# Reading a minibinder's interface with peptidoglycan-associated lipoprotein

The binder covers a stretch of β-sheet on peptidoglycan-associated lipoprotein, along with neighboring loops and the side of a helix. This surface mixes exposed backbone, nonpolar side chains and charged groups.

Target sequence: MNKFVKSLLVAGSVAALAACSSSNNDAAGNGAAQTFGGYSVADLQQRYNTVYFGFDKYDITGEYVQILDAHAAYLNATPAAKVLVEGNTDERGTPEYNIALGQRRADAVKGYLAGKGVDAGKLGTVSYGEEKPAVLGHDEAAYSKNRRAVLAY

Starting binder, 86 residues: GIEHLEEIAEEFLRRETEEYRRERAAAGGGDDEEDDEEFRERNLRILRSQARNFREQNPDVDPEDIRQFLERMTREVDEFLRRLRQ

Co-folded model of the target and the binder:
Amino acid sequence: MNKFVKSLLVAGSVAALAACSSSNNDAAGNGAAQTFGGYSVADLQQRYNTVYFGFDKYDITGEYVQILDAHAAYLNATPAAKVLVEGNTDERGTPEYNIALGQRRADAVKGYLAGKGVDAGKLGTVSYGEEKPAVLGHDEAAYSKNRRAVLAY
Amino acid sequence: GIEHLEEIAEEFLRRETEEYRRERAAAGGGDDEEDDEEFRERNLRILRSQARNFREQNPDVDPEDIRQFLERMTREVDEFLRRLRQ
């Protein structure tokens, strides 16, 4: 068994940072958290940072448009921010096949962000293939959670 | 140049080594050469794939720069594991 995959399940703690109320940009509230697409930076980086894919697919479905637009807005507004997009697969297939599939998933997300104006120098990609599962298991419940690309800040 | 590839790879490796150190500590800190070799092989496979993808997207890059990059990354992984065993 790959011991590295067991440690990937250290759950993030995160109580929901509540969705910001609309309209906060009208108040000159000192110290008010900046939001992008209705998400705080902490939520984007820790909670809404994952795109999931169908089996053997790397297309971005429409349900991820809102969070990816928010990430693009954050990256465009924040000169020092960079993101590493981490592509992942479930265990089915060879390691070499899955490295390539994970790369296509990461590249799809990078391509989306670049299409929204994010500078290529802010965007990196890496593929873990099947080597870093989010959920251990050999069924669709586990596989569906492993077919993913993660935006890592 | 390959500066962007170097930035990505160094950040990747920083995260991987920090995570692995925590995993070893959480598992009781025991020496496990099998796990270290799996870590090494996994990360080198990822780095080679990352370099290949970079070359495909940047065809003007000197292949020798890529080769030297991979040698440097290999030394960094090996040094990390050597120090972890001390």

The binder's first helix reaches across the sheet, while its second touches the sheet, a loop and the target helix. Every structure and binding outcome here comes from prediction, and none has been measured.

All mutations are in the binder. Each variant is made from, and compared with, the working design, meaning the best design so far.

## The sheet and the loop beside it

Problem: Does the R15→F/E23→H variant bind the target more tightly than the working design does?

Solution: No, it is predicted to bind far less tightly. On the binder's first helix, R15 hydrogen-bonds to the backbone of target A152 and Y153 and rests against A152, while binder E23 has no lasting contact. Phenylalanine's side chain cannot donate those bonds, a plausible cause, though the variant cannot be placed reliably on the target.

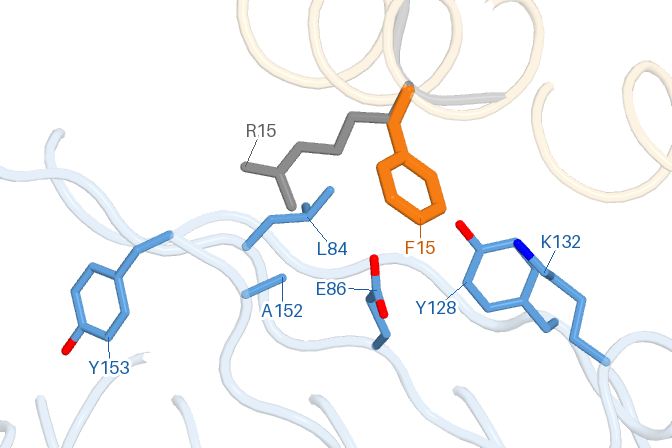
R15→F laid onto the working design's pose, with the old side chain gray, the new one orange and target residues, including E86, A152 and Y153, blue. Only one of the repeated predictions is pictured each time, with dashes for its possible hydrogen bonds; the text goes by what most predictions agree on, which may be fewer bonds.

Problem: Evaluate the effect of E19→K on the binder's affinity for the target.

Solution: Predicted affinity decreases sharply. Binder E19, also on the first helix, forms a salt bridge with target K132. Lysine probably turns that attraction into repulsion, and no dependable binding pose emerges.

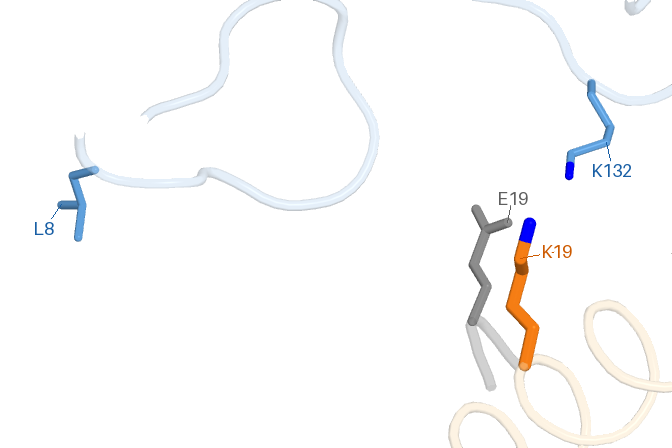
E19→K beside target L8 and K132.

Problem: Suppose Y20→W/R42→E is introduced. What happens to binding?

Solution: Modelled binding falls steeply, leaving the pose uncertain. Binder Y20 has no steady partner, but R42, on the second helix, lies against target E131. A glutamate there may repel that acidic residue, although the bulkier tryptophan could also contribute.

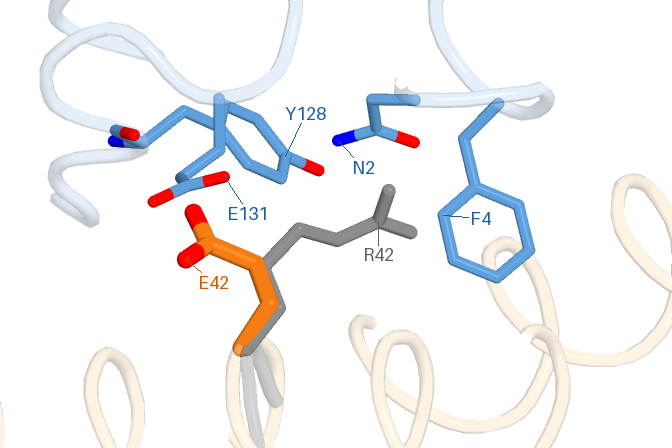
R42→E on the working design's pose, near target Y128 and E131.

Problem: Does E19→D/E41→R make the binder–target association less stable?

Solution: No, computed stability is about the same, and the working design stays. Binder D19 keeps the salt bridge to target K132, suggesting that a shorter acid suffices. Position 41, on the second helix, makes no steady contact either way. Elsewhere, binder E38 nears the like-charged target E131, and binder H4 loses its hydrogen bond to the backbone of target A120, without evident net cost.

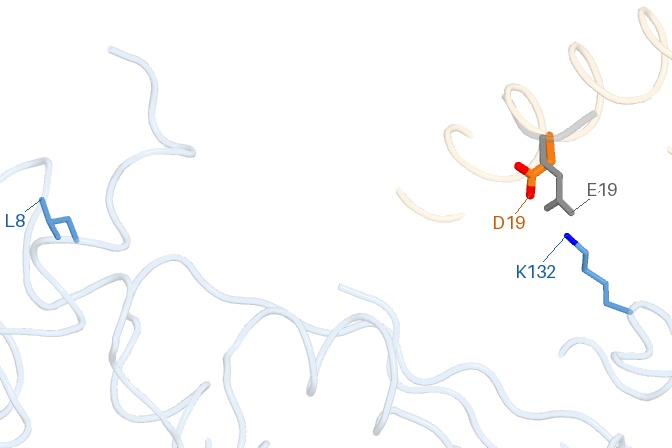
E19→D with target L8 and K132.

Problem: Is R15→V/E38→V expected to be affinity-enhancing or affinity-reducing?

Solution: It is expected to be strongly reducing. Valine cannot replace binder R15's hydrogen bonds to the target backbone, while E38, on the second helix, has no steady contact to lose. Valine also suits helices poorly, so either mutation might matter, and the modelled complex is too uncertain to say.

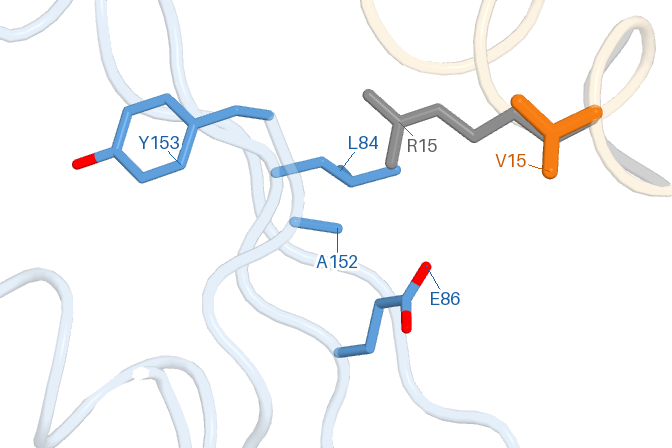
R15→V on the working design's pose, near target A152 and Y153.

## Across the binder's two helices

Problem: Does the H4→V/N53→F variant hold the target more tightly than the working design does?

Solution: No, its predicted hold is looser. Early in the first helix, binder H4 touches target G121 and hydrogen-bonds to the backbone of A120 and L123. On the second, binder N53 rests against target Q103. Both replacements are nonpolar and may suit these polar partners poorly, but there is no trustworthy pose to check.

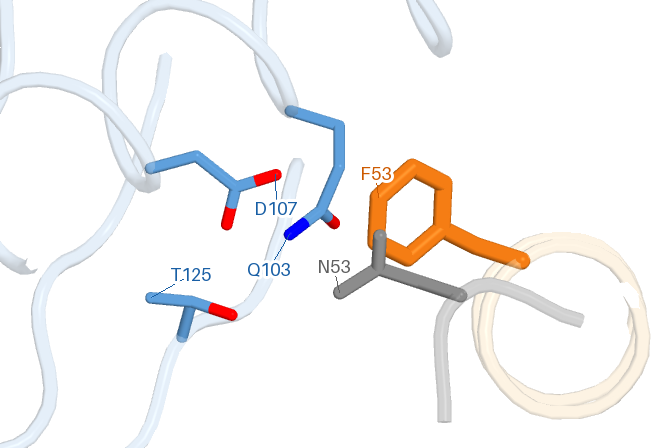
N53→F with target Q103, D107 and T125.

Problem: Evaluate how R15→M/R42→N affects affinity.

Solution: Computed affinity drops greatly, with no well-defined complex. Methionine is long but lacks the hydrogen-bond donors of binder R15, and asparagine removes a positive charge beside target E131. Either loss could be responsible.

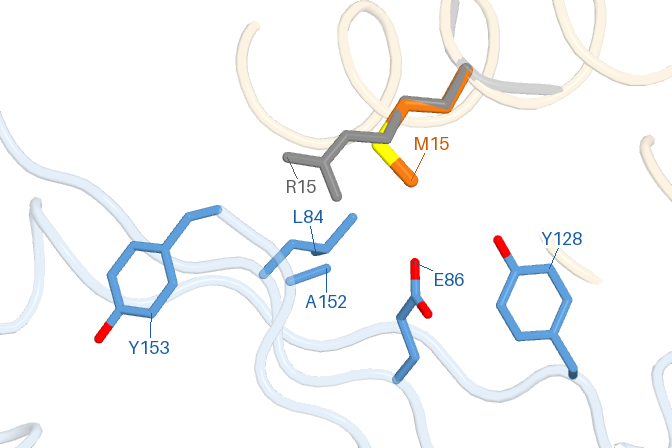
R15→M on the working design's pose, near target E86, A152 and Y153.

Problem: If D32→G/D35→E is introduced, what happens to binding?

Solution: Predicted binding stays put, and the mutations are not kept. Binder position 32 lies in a loop and 35 in the second helix. Neither engages the target steadily before or after, which fits the result.

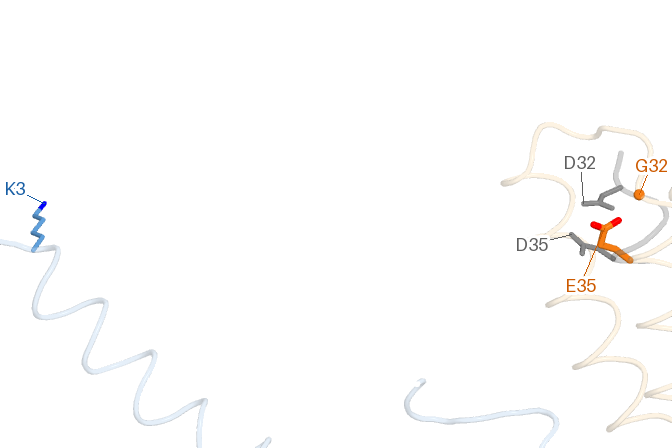
D32→G/D35→E with target K3.

Problem: Does I8→M/E19→Q destabilize the association?

Solution: Yes, the modelled association becomes less stable. On the first helix, binder M8 sits against target G124 as I8 does. Neutral Q19, however, only grazes target K132, and binder H4 loses its bond to target A120. The missing salt bridge is the likeliest cause, though the mutations are not separated.

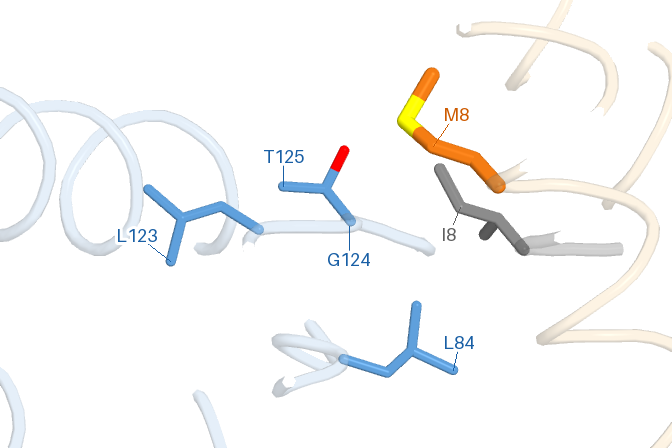
I8→M among target L84, L123, G124 and T125.

## The sheet and its flanking lysines

Problem: Should F12→M/R15→W enhance or reduce affinity?

Solution: A large reduction is expected. Binder F12, on the first helix, covers target V126 and Y128, and methionine offers a more flexible nonpolar surface. Tryptophan replaces binder R15's charged tip with a bulky ring system. With both changed and the pose unresolved, their individual effects are unknown.

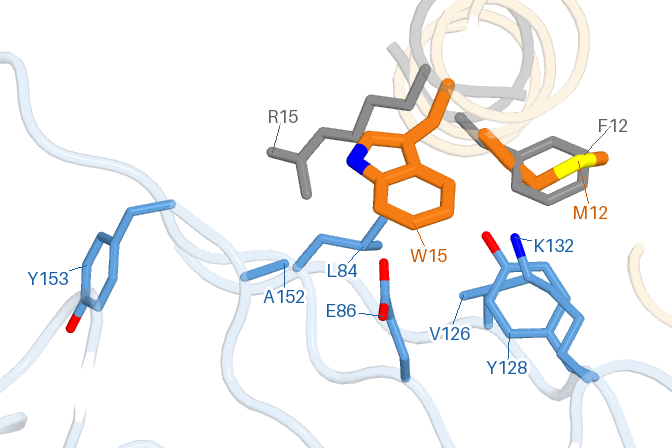
F12→M/R15→W with target V126, Y128, A152 and Y153.

Problem: Does the R15→I variant bind more tightly than the working design?

Solution: No, it is predicted to bind far more weakly, without a reliable pose. This mutation stands alone, so replacing binder R15 can be enough to cause the drop. Arginine's reach and hydrogen bonding near target A152 and Y153 probably matter, as no replacement tried reproduces them.

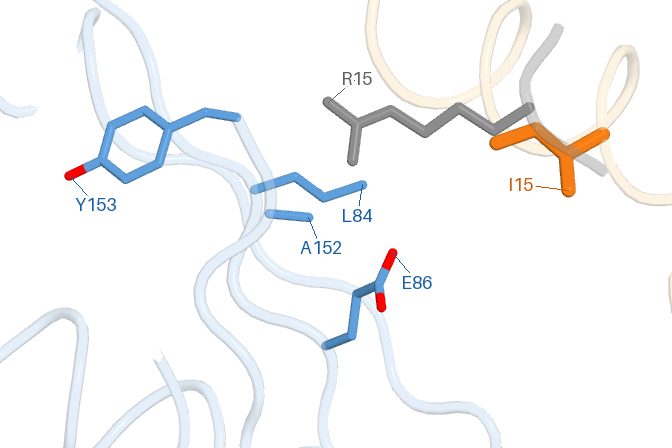
R15→I with target L84, E86, A152 and Y153.

Problem: Assess the effect of E16→K on affinity.

Solution: Modelled affinity decreases greatly. Binder E16, on the first helix, lies against target Y128, hydrogen-bonds to it and pairs with target K132. The variant's placement is uncertain, but lysine presumably forfeits the salt bridge and repels K132.

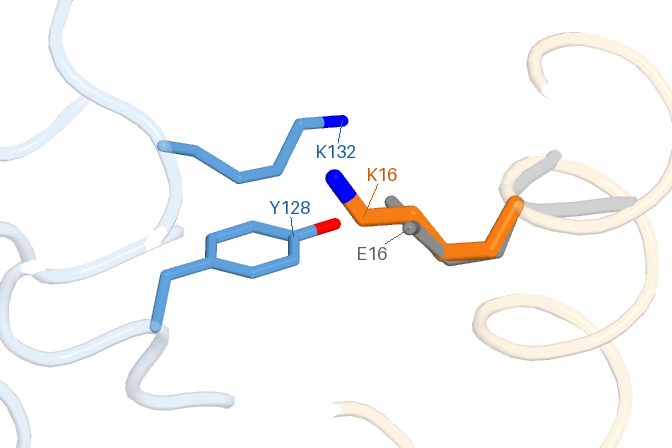
E16→K on the working design's pose, beside target Y128 and K132.

Problem: What happens to binding when E7→L is introduced?

Solution: Predicted binding decreases. Binder E7, early in the first helix, forms a salt bridge with target K82, whereas leucine finds no lasting partner. The binder shifts and its H4 loses the bond to target A120, suggesting that the charge pair helps position this end of the helix.

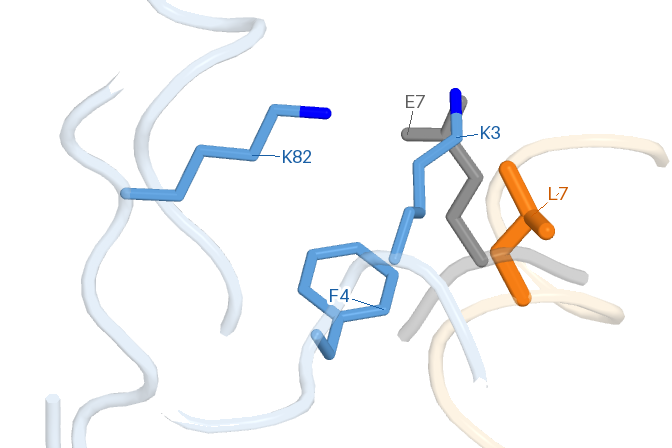
E7→L with target K3, F4 and K82.

Problem: Is the association less stable with E19→Q/E23→R?

Solution: Yes, it is computed to be less stable. Binder Q19 hydrogen-bonds to target K132, position 23 still has no steady contact, and binder E16 stops packing against target Y128. A neutral hydrogen bond seems an incomplete substitute for the salt bridge, though the added arginine may also play a part.

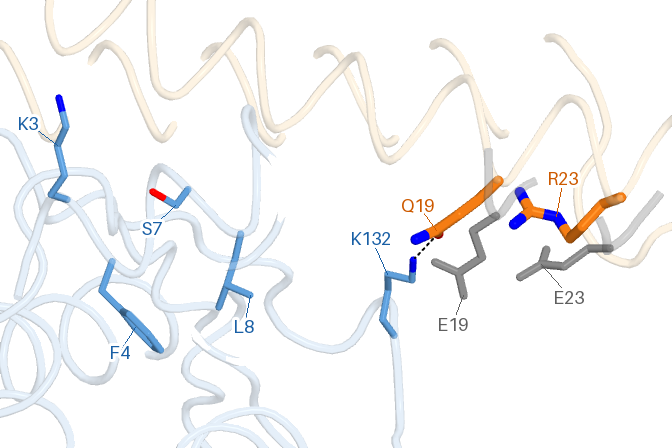
E19→Q/E23→R with target residues including S7, L8 and K132.

Problem: Is R15→V/Q50→L expected to raise or lower affinity?

Solution: It is expected to lower affinity greatly. Binder Q50, on the second helix, touches target V126 and hydrogen-bonds to the backbone of T125, a bond leucine cannot make. No convincing pose emerges, but every other variant lacking binder R15 fares similarly, so this says little about position 50.

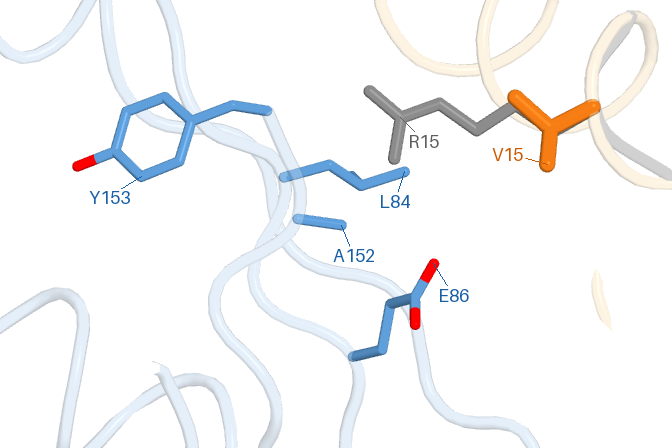
R15→V on the working design's pose, with target L84, E86, A152 and Y153.

## The exposed strand and its neighbors

Problem: Does the I8→T/F12→M variant bind more tightly than the working design does?

Solution: Yes, it is predicted to bind more tightly, and it becomes the working design. Binder T8 still meets target G124, and binder M12 still covers target V126 and Y128. The partners are unchanged, so the contacts do not explain the gain, and neither mutation can take the credit alone.

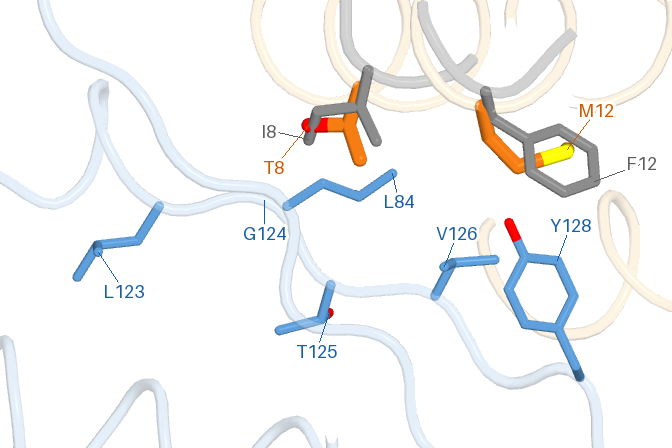
I8→T/F12→M along target G124, T125, V126 and Y128.

Problem: Evaluate the effect of R45→N/N53→D on affinity.

Solution: Computed affinity falls far below that of the new working design, and the pose becomes doubtful. Binder R45, on the second helix, forms a salt bridge with target E131 that asparagine cannot keep. Aspartate at binder position 53 brings negative charge toward target Q103 and the acidic D107. Lost attraction, added repulsion or both may be at work.

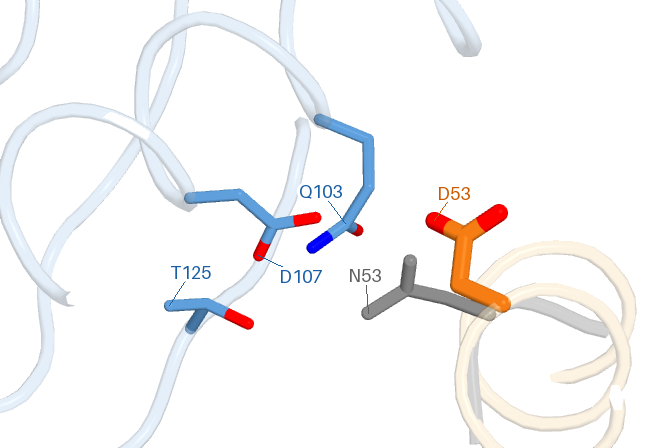
N53→D on the working design's pose, near target Q103, D107 and T125.

Problem: Suppose N53→H is introduced. What happens to binding?

Solution: Predicted binding increases greatly, and the mutation is kept. Where binder N53 only rests against target Q103, histidine keeps that contact and hydrogen-bonds to target Q103 and D107 as the pose shifts. Its ring can both donate and accept hydrogen bonds, which probably suits this pairing of an amide and an acid.

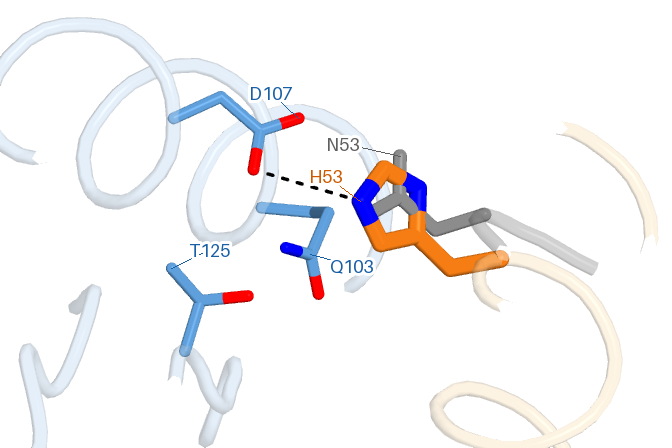
N53→H with target Q103, D107 and T125.

## The interface as a whole

The best design carries I8→T/F12→M/N53→H. It is predicted to bind far better than the starting binder, with a confidently modelled interface.

Final sequence: GIEHLEETAEEMLRRETEEYRRERAAAGGGDDEEDDEEFRERNLRILRSQARHFREQNPDVDPEDIRQFLERMTREVDEFLRRLRQ

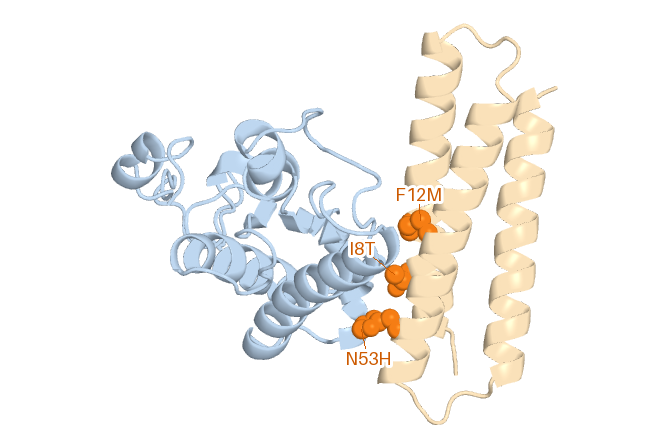
The final complex, with the target pale blue, the binder pale orange and the side chains changed by I8→T/F12→M/N53→H as orange spheres.

On the binder's first helix, the predictions favor arginine at 15, which in the final complex forms a salt bridge with target E86 and lies against A152. They also favor acids facing the target's lysines: binder E7 opposite K82, and binder E16 and E19 opposite K132. Aspartate appears adequate at 19. Threonine at 8 and methionine at 12 are favored as a pair over target G124, V126 and Y128.

On the second helix, the clearest preference is histidine at 53, bonding to target Q103 and D107. Binder R42 and R45 complement target E131, while binder H4 meets the target backbone and binder Q50 touches target V126, though support for these comes only from paired mutations. Binder I46, against target Y128, is untested.

The predictions argue against hydrophobic replacements for binder R15, lysine at 16 or 19, and loss of charge at 7 or 19. More tentatively, they disfavor acids at binder positions 42 and 53, where the target already presents negative charge.